# Side-chain chemistry of a minibinder against a Synechococcus J domain-containing protein

The chosen site on this J domain-containing protein from Synechococcus posed a mixed chemical problem. Aromatic and aliphatic side chains lay among long, basic ones and stretches of accessible backbone, so a binder had to cover nonpolar surface while providing partners for the polar groups beside it. All structures and binding outcomes here were predicted by a model, and none was measured experimentally.

Target sequence: MPGISERELSTALNAATDHWVNLYGTTANEAVLEAAMVWLGQDIWPQSDQAEGRPFTWSALEHWILECAPSWPAGPPSFERVMVAAGLLEDPFSTATLCIRLPTLIRRFVHRFRRRRQGTSFQTLEHTMTLQGALKVLEIPFVAGERLTLKRIREAYREQAQLHHPDSGGSADTMRRLNEAYQLLKELYRKSA

Starting binder sequence: DSLEEKEEKYFNMFEFIRGMFLDLMENAEGGSEEEIYRIYRREMSQVLDDFEFFLFAHGRSAQ

The two are predicted to dock like this:
């Protein structure tokens, strides 16, 4: 069975910890860990080949992990272990990409937790760019007291489009997101014109 | 960014988007006011959710 090296595992565990600290300014607390364990057992484990229709237990998961990652650290569950375990469960054979996948896994956990607290479906929201997302893509700062106009939005779009045009080294994905942000804001301001 | 700096960024985001929608509502064309208000409620709810999770991650929000 292919396995994760000790260096890859240590790097992934540190990457998960560092990403969370970068987002929230502190390590994951006990409540965050509990929520992550619930997410792992409800959203990740059942979709994995390792579940074979069985309910999630940390012990069952660790038994499998120790077969493919003998250097798995001893001790109780932790947030970084939950995130790395989720990554291994989703793709146990592509361990070299694990660190790159961890930010996405953490974001999925956060979105799922927020859905549970609000009782709403984030799947609908994830398919549509939000207003705050559009403003961030256009790099329009959130300055209290400042008024946003369609002229300012158009100017911001032109600036970003010039910087990120494929001829200037930009990517098609970046241009697509810029166009989406601009269309969302134009449509909103059309309702007011 | 310190905890205070992140809290201030959320406050600025709330106030900016709120001000934006107050202007849009003031200039709304007939029949569009309710739709603009519905979008405002949705977007502010998203900002509030982000902030509540930020507080939860810092151990300041009850479960």
């Amino acid at each position: 069975m292919p396995g994760i090296s000790e260096r890859e595992l240590s790097t992934a565990l540190n990457a998960a910890t560092d990403h969370w600290v970068n987002l929230y300014g502190t390590t994951a607390n006990e409540a965050v860990l509990e929520a992550a364990m619930v997410w792992l057992g409800q959203d990740i484990w059942p979709q994995s080949d390792q579940a074979e229709g069985r309910p999630f237990t940390w012990s069952a998961l660790e038994h499998w992990i120790l077969e493919c990652a003998p250097s798995w650290p001893a001790g109780p569950p932790s947030f970084e272990r939950v995130m790395v375990a989720a990554g291994l469960l989703e793709d146990p054979f592509s361990t070299a990409t694990l660190c790159i996948r961890l930010p996405t896994l953490i974001r999925r956990f956060v979105h799922r937790f927020r859905r549970r607290r609000q009782g709403t479906s984030f799947q609908t929201l994830e398919h549509t760019m939000t207003l705050q997302g559009a403003l961030k893509v256009l790099e329009i700062p959130f300055v209290a007291g400042e008024r946003l106009t369609l002229k300012r939005i158009r100017e911001a779009y032109r600036e970003q489009a010039q910087l990120h045009h494929p001829d200037s080294g930009g990517s098609a994905d970046t241009m697509r997101r810029l166009n989406e942000a601009y269309q969302l804001l134009k449509e909103l301001y059309r309702k007011s014109a | 960014d310190s905890l205070e700096e992140k809290e201030e960024k959320y406050f600025n985001m709330f106030e900016f988007i709120r001000g934006m929608f107050l202007d849009l509502m003031e200039n709304a064309e007939g029949g569009s006011e309710e739709e603009i208000y519905r979008i405002y409620r949705r977007e502010m709810s998203q900002v509030l959710d982000d902030f509540e999770f930020f507080l939860f991650a810092h151990g300041r929000s009850a479960q």

The binder had 63 residues and presented two helices to the target. Each variant was compared with the baseline, the best design up to that point, and only changes that improved on it were carried forward. Below, target residues are identified as such, and all others belong to the binder.

## 1. H58→N

H58→N, at the end of the second helix, outperformed the starting design in silico and became the baseline. Histidine had hydrogen-bonded to the backbone of target Y24 and rested against target Y24, G25 and T26. Asparagine kept the bond without the packing. A small polar group apparently sufficed here, although the contacts did not explain the gain.

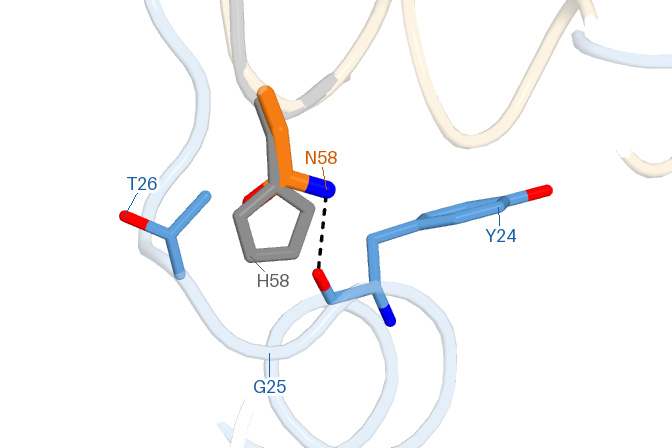
H58→N beside target Y24, G25 and T26, with the old side chain gray, the new one orange and target residues blue, as in all close-ups. Here and below, any dashes link polar atoms that lie close in one sampled model; the text follows the consensus of the predictions, so the two can differ.

## 2. K6→R, I36→L, S45→E and Q46→I

Together, K6→R, I36→L, S45→E and Q46→I were strongly favored by the calculation, and all were kept. Lysine had hydrogen-bonded to the backbone of target N22; arginine, with more donors, also bonded to that of target L23. I46 extended the glutamine's packing from target T130 to the nonpolar target L125. L36 still lay against target K191, and position 45 remained without a lasting contact. Positions 6 and 46 were plausible contributors, but neither was isolated.

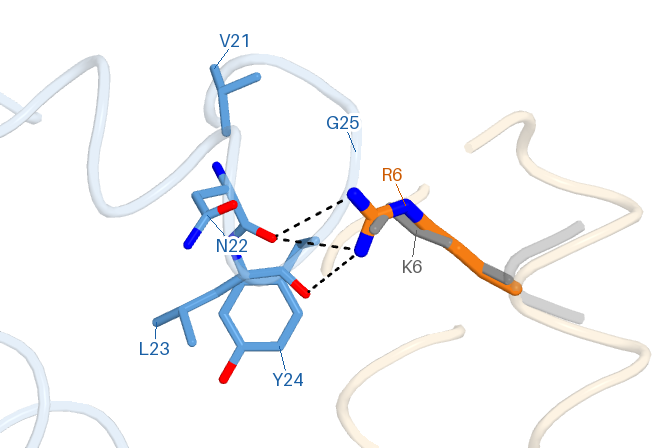
K6→R beside target V21, N22, L23, Y24 and G25.

## 3. Q63→L

Q63→L, at the C-terminus, was predicted to be tolerated, with no real gain, and was not kept. Glutamine had made no persistent contact, whereas leucine leaned on target R117. D23 meanwhile lost its packing against target R147. A contact from a potentially mobile chain end may have been worth little.

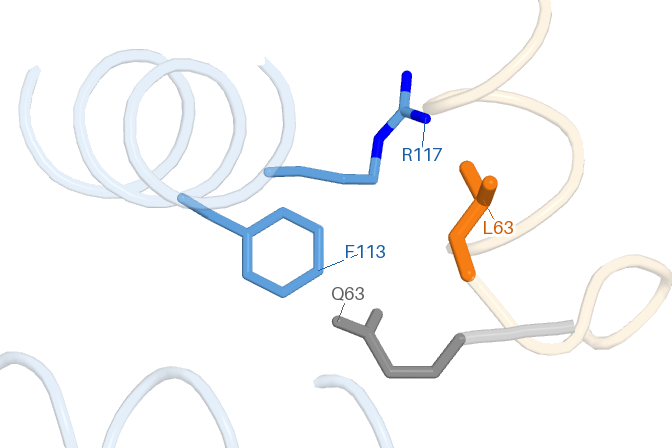
Q63→L beside target F113 and R117.

## 4. F21→A, E29→D, S32→R and D50→Q

The combination of F21→A, E29→D, S32→R and D50→Q was computed to be highly unfavorable. Alanine gave up the ring's packing against target L131 and L188. Q50 kept a hydrogen bond to target Q132 but, being neutral, lost the salt bridge to target R114. R32 exchanged contact with target K191 for other backbone bonds, bringing its charge close to the like charge of target R190, while D29 settled against target S192. Lost packing, lost charge pairing and repulsion could each have contributed.

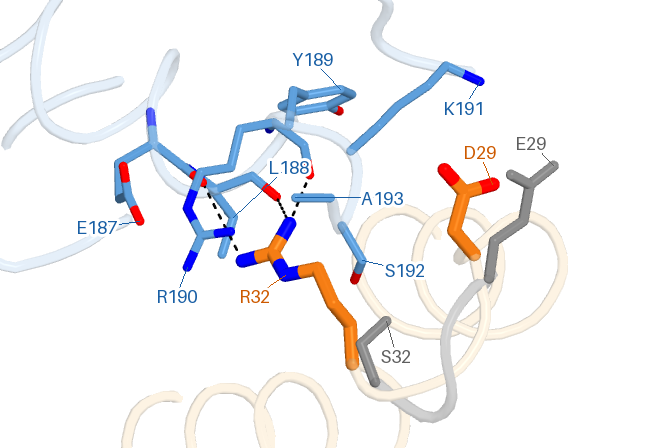
S32→R and E29→D beside target residues E187 to A193.

## 5. D49→S

With D49→S, in the second helix, the calculation found little difference, and the baseline stood. Aspartate had formed a salt bridge with target R114 and a hydrogen bond with target Q118. Serine hydrogen-bonded to both and still touched target F122, suggesting that a neutral hydroxyl could substitute for the charge.

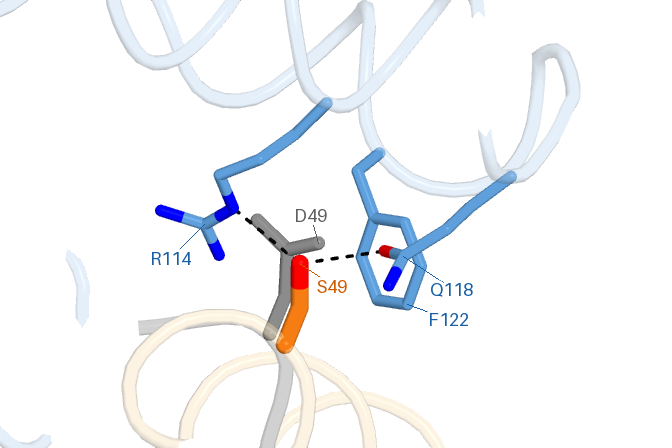
D49→S beside target R114, Q118 and F122.

## 6. D50→G

D50→G was predicted to be severely damaging. Glycine removed both the salt bridge to target R114 and the hydrogen bond to target Q132. The binder shifted, and positions 32 and 36 came away from target K191. The carboxylate probably held the second helix in register, although glycine's poor helix propensity may have added to the cost.

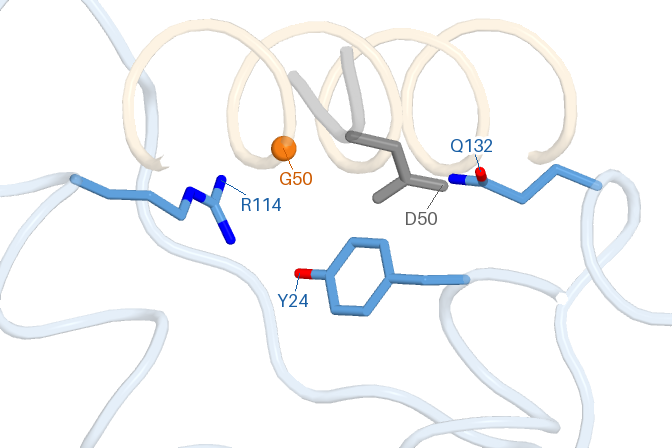
D50→G beside target Y24, R114 and Q132.

## 7. R42→M

R42→M performed about as well as the baseline in silico and was not adopted. Arginine, in the second helix, had lain against target L125, while methionine found no stable partner. That contact therefore seemed dispensable.

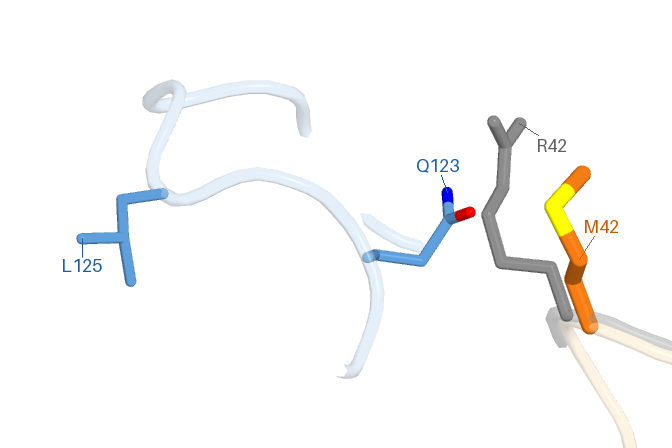
R42→M beside target Q123 and L125.

## 8. N27→K, S32→N, D49→S and Q63→L

As a set, N27→K, S32→N, D49→S and Q63→L were expected to help, and they entered the baseline. Position 27 only grazed target S192 before and after, and N32 preserved the serine's packing and backbone bond with target K191. S49 again replaced a salt bridge with hydrogen bonding to target R114, while the backbone of L63 gained a bond to target R117. The last two changes had each been neutral alone, and the contacts did not reveal where the benefit arose.

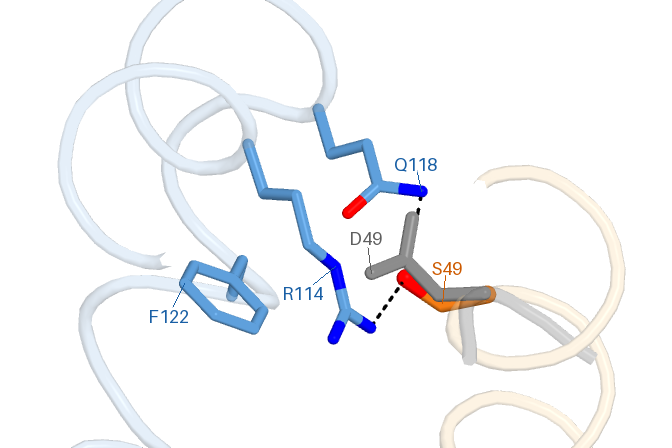
D49→S beside target R114, Q118 and F122.

## 9. M20→K, N32→V, E52→R and F54→Y

The variant bearing M20→K, N32→V, E52→R and F54→Y underperformed badly in silico. The binder adopted a different pose. Methionine had nestled among target L131, L148 and Y189, whereas lysine lay against target F122 and paired with target E126. V32 lost the hold on target K191, position 52 lost its faint contact with target Q118, and Y54 stayed on target Y24. The cost of burying a charge in a nonpolar patch may have driven the move, but M20→K was not tested alone.

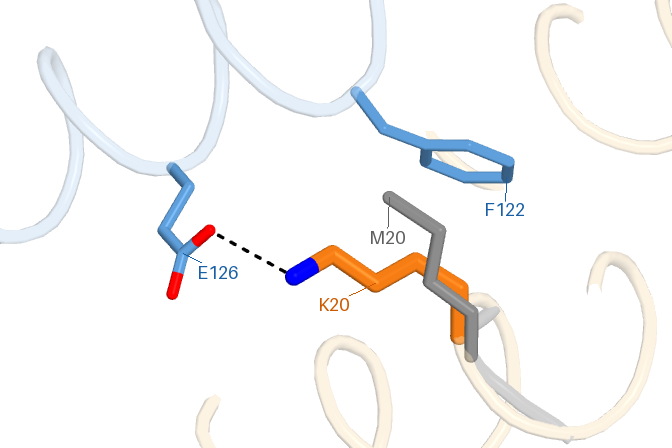
M20→K beside target F122 and E126, with the old binder laid onto the new pose.

## 10. F56→L

F56→L, late in the second helix, was strongly disfavored by the calculation. Leucine retained the backbone bond to target N29 and the packing on target A31 and V32, but no longer reached target F113. Hydrophobicity alone was apparently insufficient, and the site seemed to need the reach and flat face of a phenyl ring.

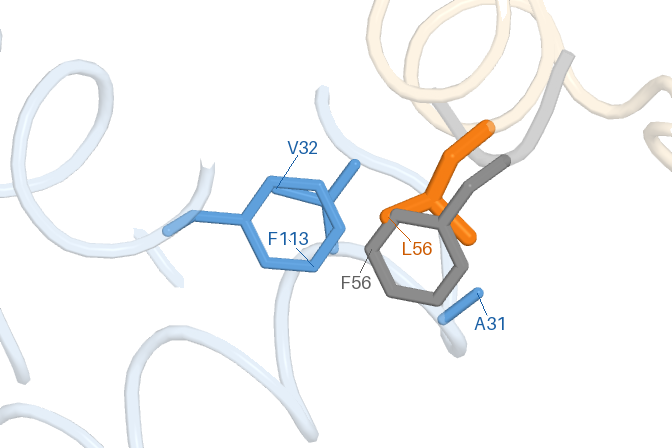
F56→L beside target A31, V32 and F113.

## 11. A28→L

A28→L, in the loop between the helices, was expected to hurt considerably. Alanine had only brushed target K191 and S192. Leucine pressed against the latter, but L24 lost its backbone bond to that same serine and N32 its packing on target K191. The added bulk probably displaced its neighbors.

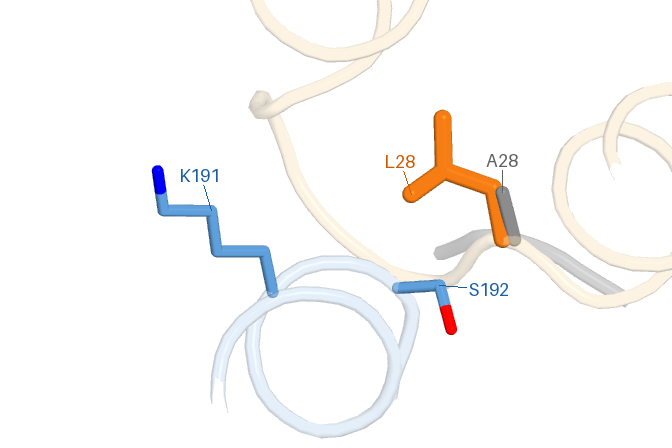
A28→L beside target K191 and S192.

## 12. E35→V, L36→M, F54→N and F56→Y

Combining E35→V, L36→M, F54→N and F56→Y was computed to be very unfavorable. No reliable pose emerged, so new contacts could not be assigned. The changes removed the acid paired with target K191, altered the leucine packed on it, took a ring away from target Y24, and added a hydroxyl to the ring that had met target A31, V32 and F113. Their separate costs remained unknown.

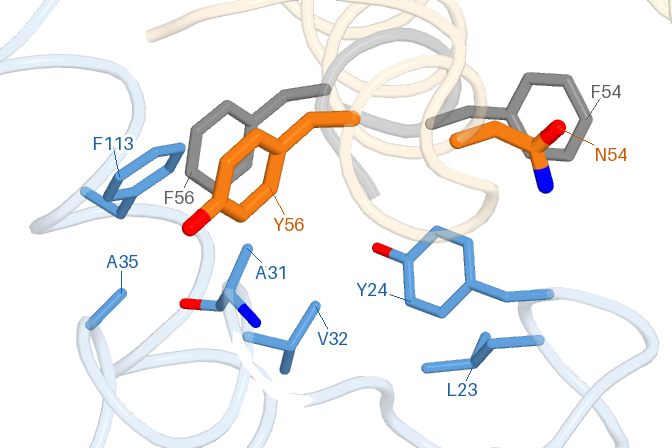
F56→Y and F54→N beside target L23, Y24, A31, V32, A35 and F113.

## 13. F16→L, E29→A, L36→E and E45→D

F16→L, E29→A, L36→E and E45→D were jointly disfavored by the calculation. In the first helix, F16 had spanned target L135, F142, V143, E146 and L148; leucine touched only the last. E36 left target K191 to hydrogen-bond with target S192, and positions 29 and 45 lost only marginal contacts. Reduced nonpolar coverage at position 16 was a likely cause, though this variant could not establish it.

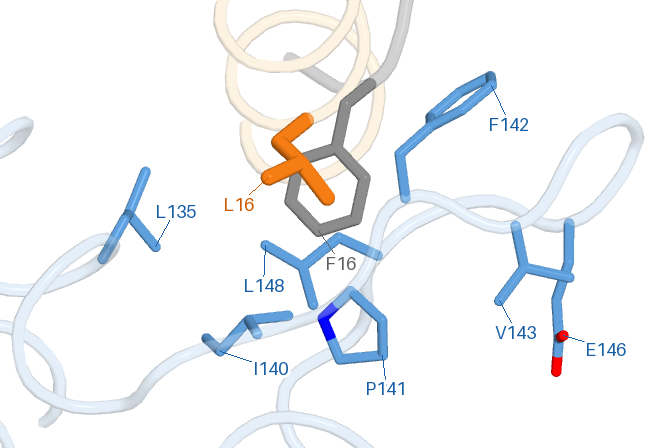
F16→L beside target L135, I140, P141, F142, V143, E146 and L148.

## 14. I39→D, E43→M, F56→N and G59→H

The set I39→D, E43→M, F56→N and G59→H was predicted to be highly damaging. The model could not place this binder with confidence. I39 had packed against target L188 and K191, E43 had bonded to the backbone of target L131, and F56 had reached target F113, while G59 had scarcely met target N29. Making two hydrophobic contacts polar while removing a hydrogen-bonding group plausibly left too little complementarity.

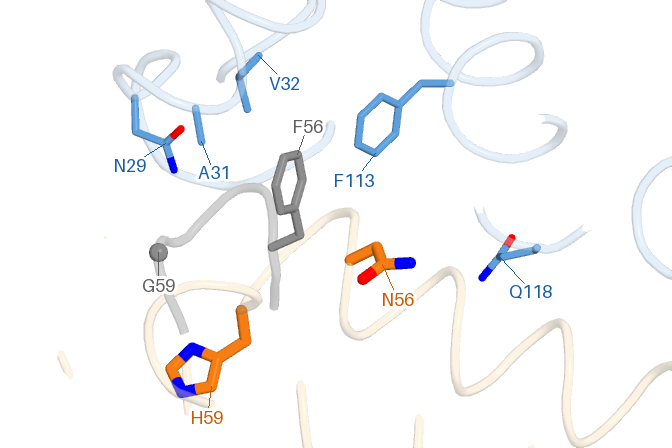
F56→N and G59→H beside target N29, A31, V32, F113 and Q118, with the variant laid onto the earlier design's pose.

## 15. I17→F

I17→F, in the first helix, was predicted to be advantageous and was carried forward. Isoleucine had touched only target L131, whereas phenylalanine also reached target Q132, L135 and F142. E43 gained a bond to the backbone of target Q132, although M20 lost contact with target L131 and L148. The ring probably filled this largely nonpolar space more completely.

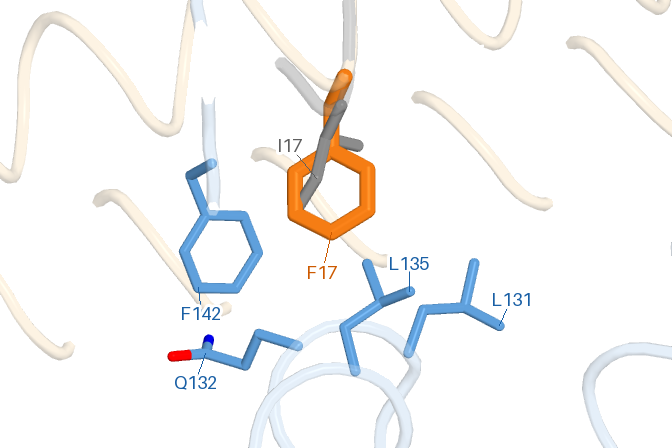
I17→F beside target L131, Q132, L135 and F142.

## 16. F16→M

F16→M fell far below the baseline in silico. Methionine kept contact with target F142 and L148 but not with target L135 or V143, and new contacts from N12 and M20 did not compensate. Taken with the earlier leucine variant, this isolated change suggested that the patch needed a broad aromatic side chain.

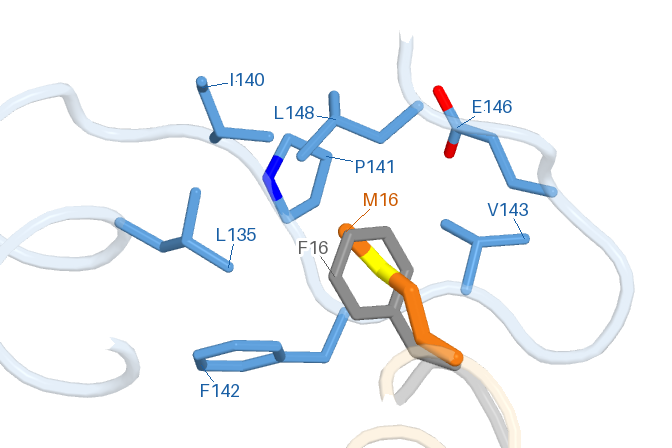
F16→M beside target L135, I140, P141, F142, V143, E146 and L148.

## 17. R6→H, F17→V, N32→D and V47→N

Together, R6→H, F17→V, N32→D and V47→N were expected to hurt substantially. H6 lost the arginine's packing on target Y24, and V17 retreated to target L131 alone. D32 stayed against target K191 but lost the bond to its backbone. N47 turned a glancing contact with target Q132 into a hydrogen bond, which evidently did not offset the losses. The result was consistent with the value of F17, without isolating it.

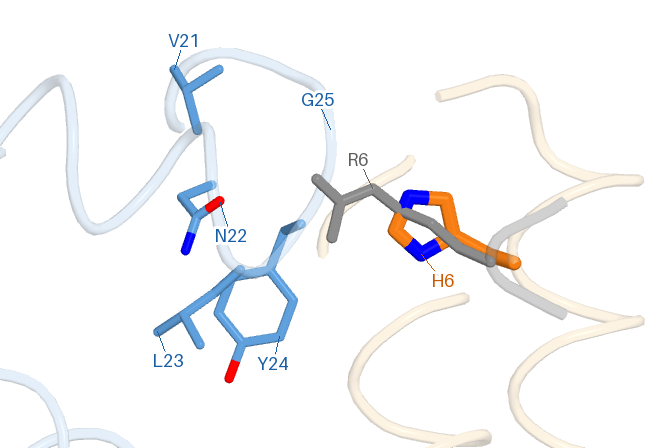
R6→H beside target V21, N22, L23, Y24 and G25.

## 18. M13→F, M20→S, K27→D and E29→V

The calculation heavily disfavored the combination of M13→F, M20→S, K27→D and E29→V. It yielded no trustworthy pose. M13 had lain against target Q132 and F142, and M20 against target Y189, while positions 27 and 29 had been peripheral. Crowding at position 13 or lost nonpolar packing at position 20 might have been responsible.

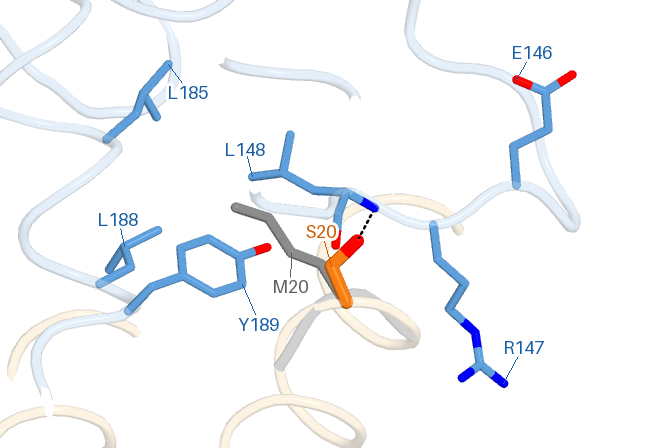
M20→S beside target E146, R147, L148, L185, L188 and Y189.

## The resulting design and the requirements of the site

Variant 15 was the best design overall, combining the changes of variants 1, 2, 8 and 15. It far outperformed the starting binder in silico, and its interface was predicted with confidence.

Final binder sequence: DSLEEREEKYFNMFEFFRGMFLDLMEKAEGGNEEELYRIYRREMEIVLSDFEFFLFANGRSAL

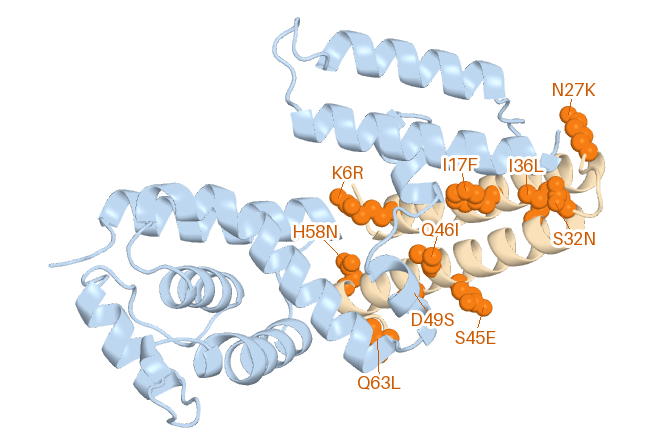
The final complex, with the target pale blue, the binder pale orange and side chains that differ from the start as orange spheres.

The predictions favored aromatic packing by both helices. Single changes supported phenylalanine at positions 16 and 17, against the patch around target L135 and F142, and at position 56, reaching target F113. M20, F21, L24 and I39 covered the surface formed by target L131, L188 and Y189, while F53 and F54 met target Y24. Nonpolar side chains appeared to suit these positions too, although they were changed only in combination or not at all.

Among polar contacts, the calculation most clearly favored aspartate at position 50, between target R114 and Q132. Small neutral hydrogen-bonding residues sufficed at positions 49 and 58. With less direct support, D23 and E35 paired with target R147 and K191, and N32 and E43 bonded to the target backbone.

The predictions argued against replacing F16 or F56 with aliphatic residues, placing glycine at position 50, or adding bulk at position 28. More tentatively, they disfavored polar residues at positions 20 and 39 and a positive charge at position 32, near target R190.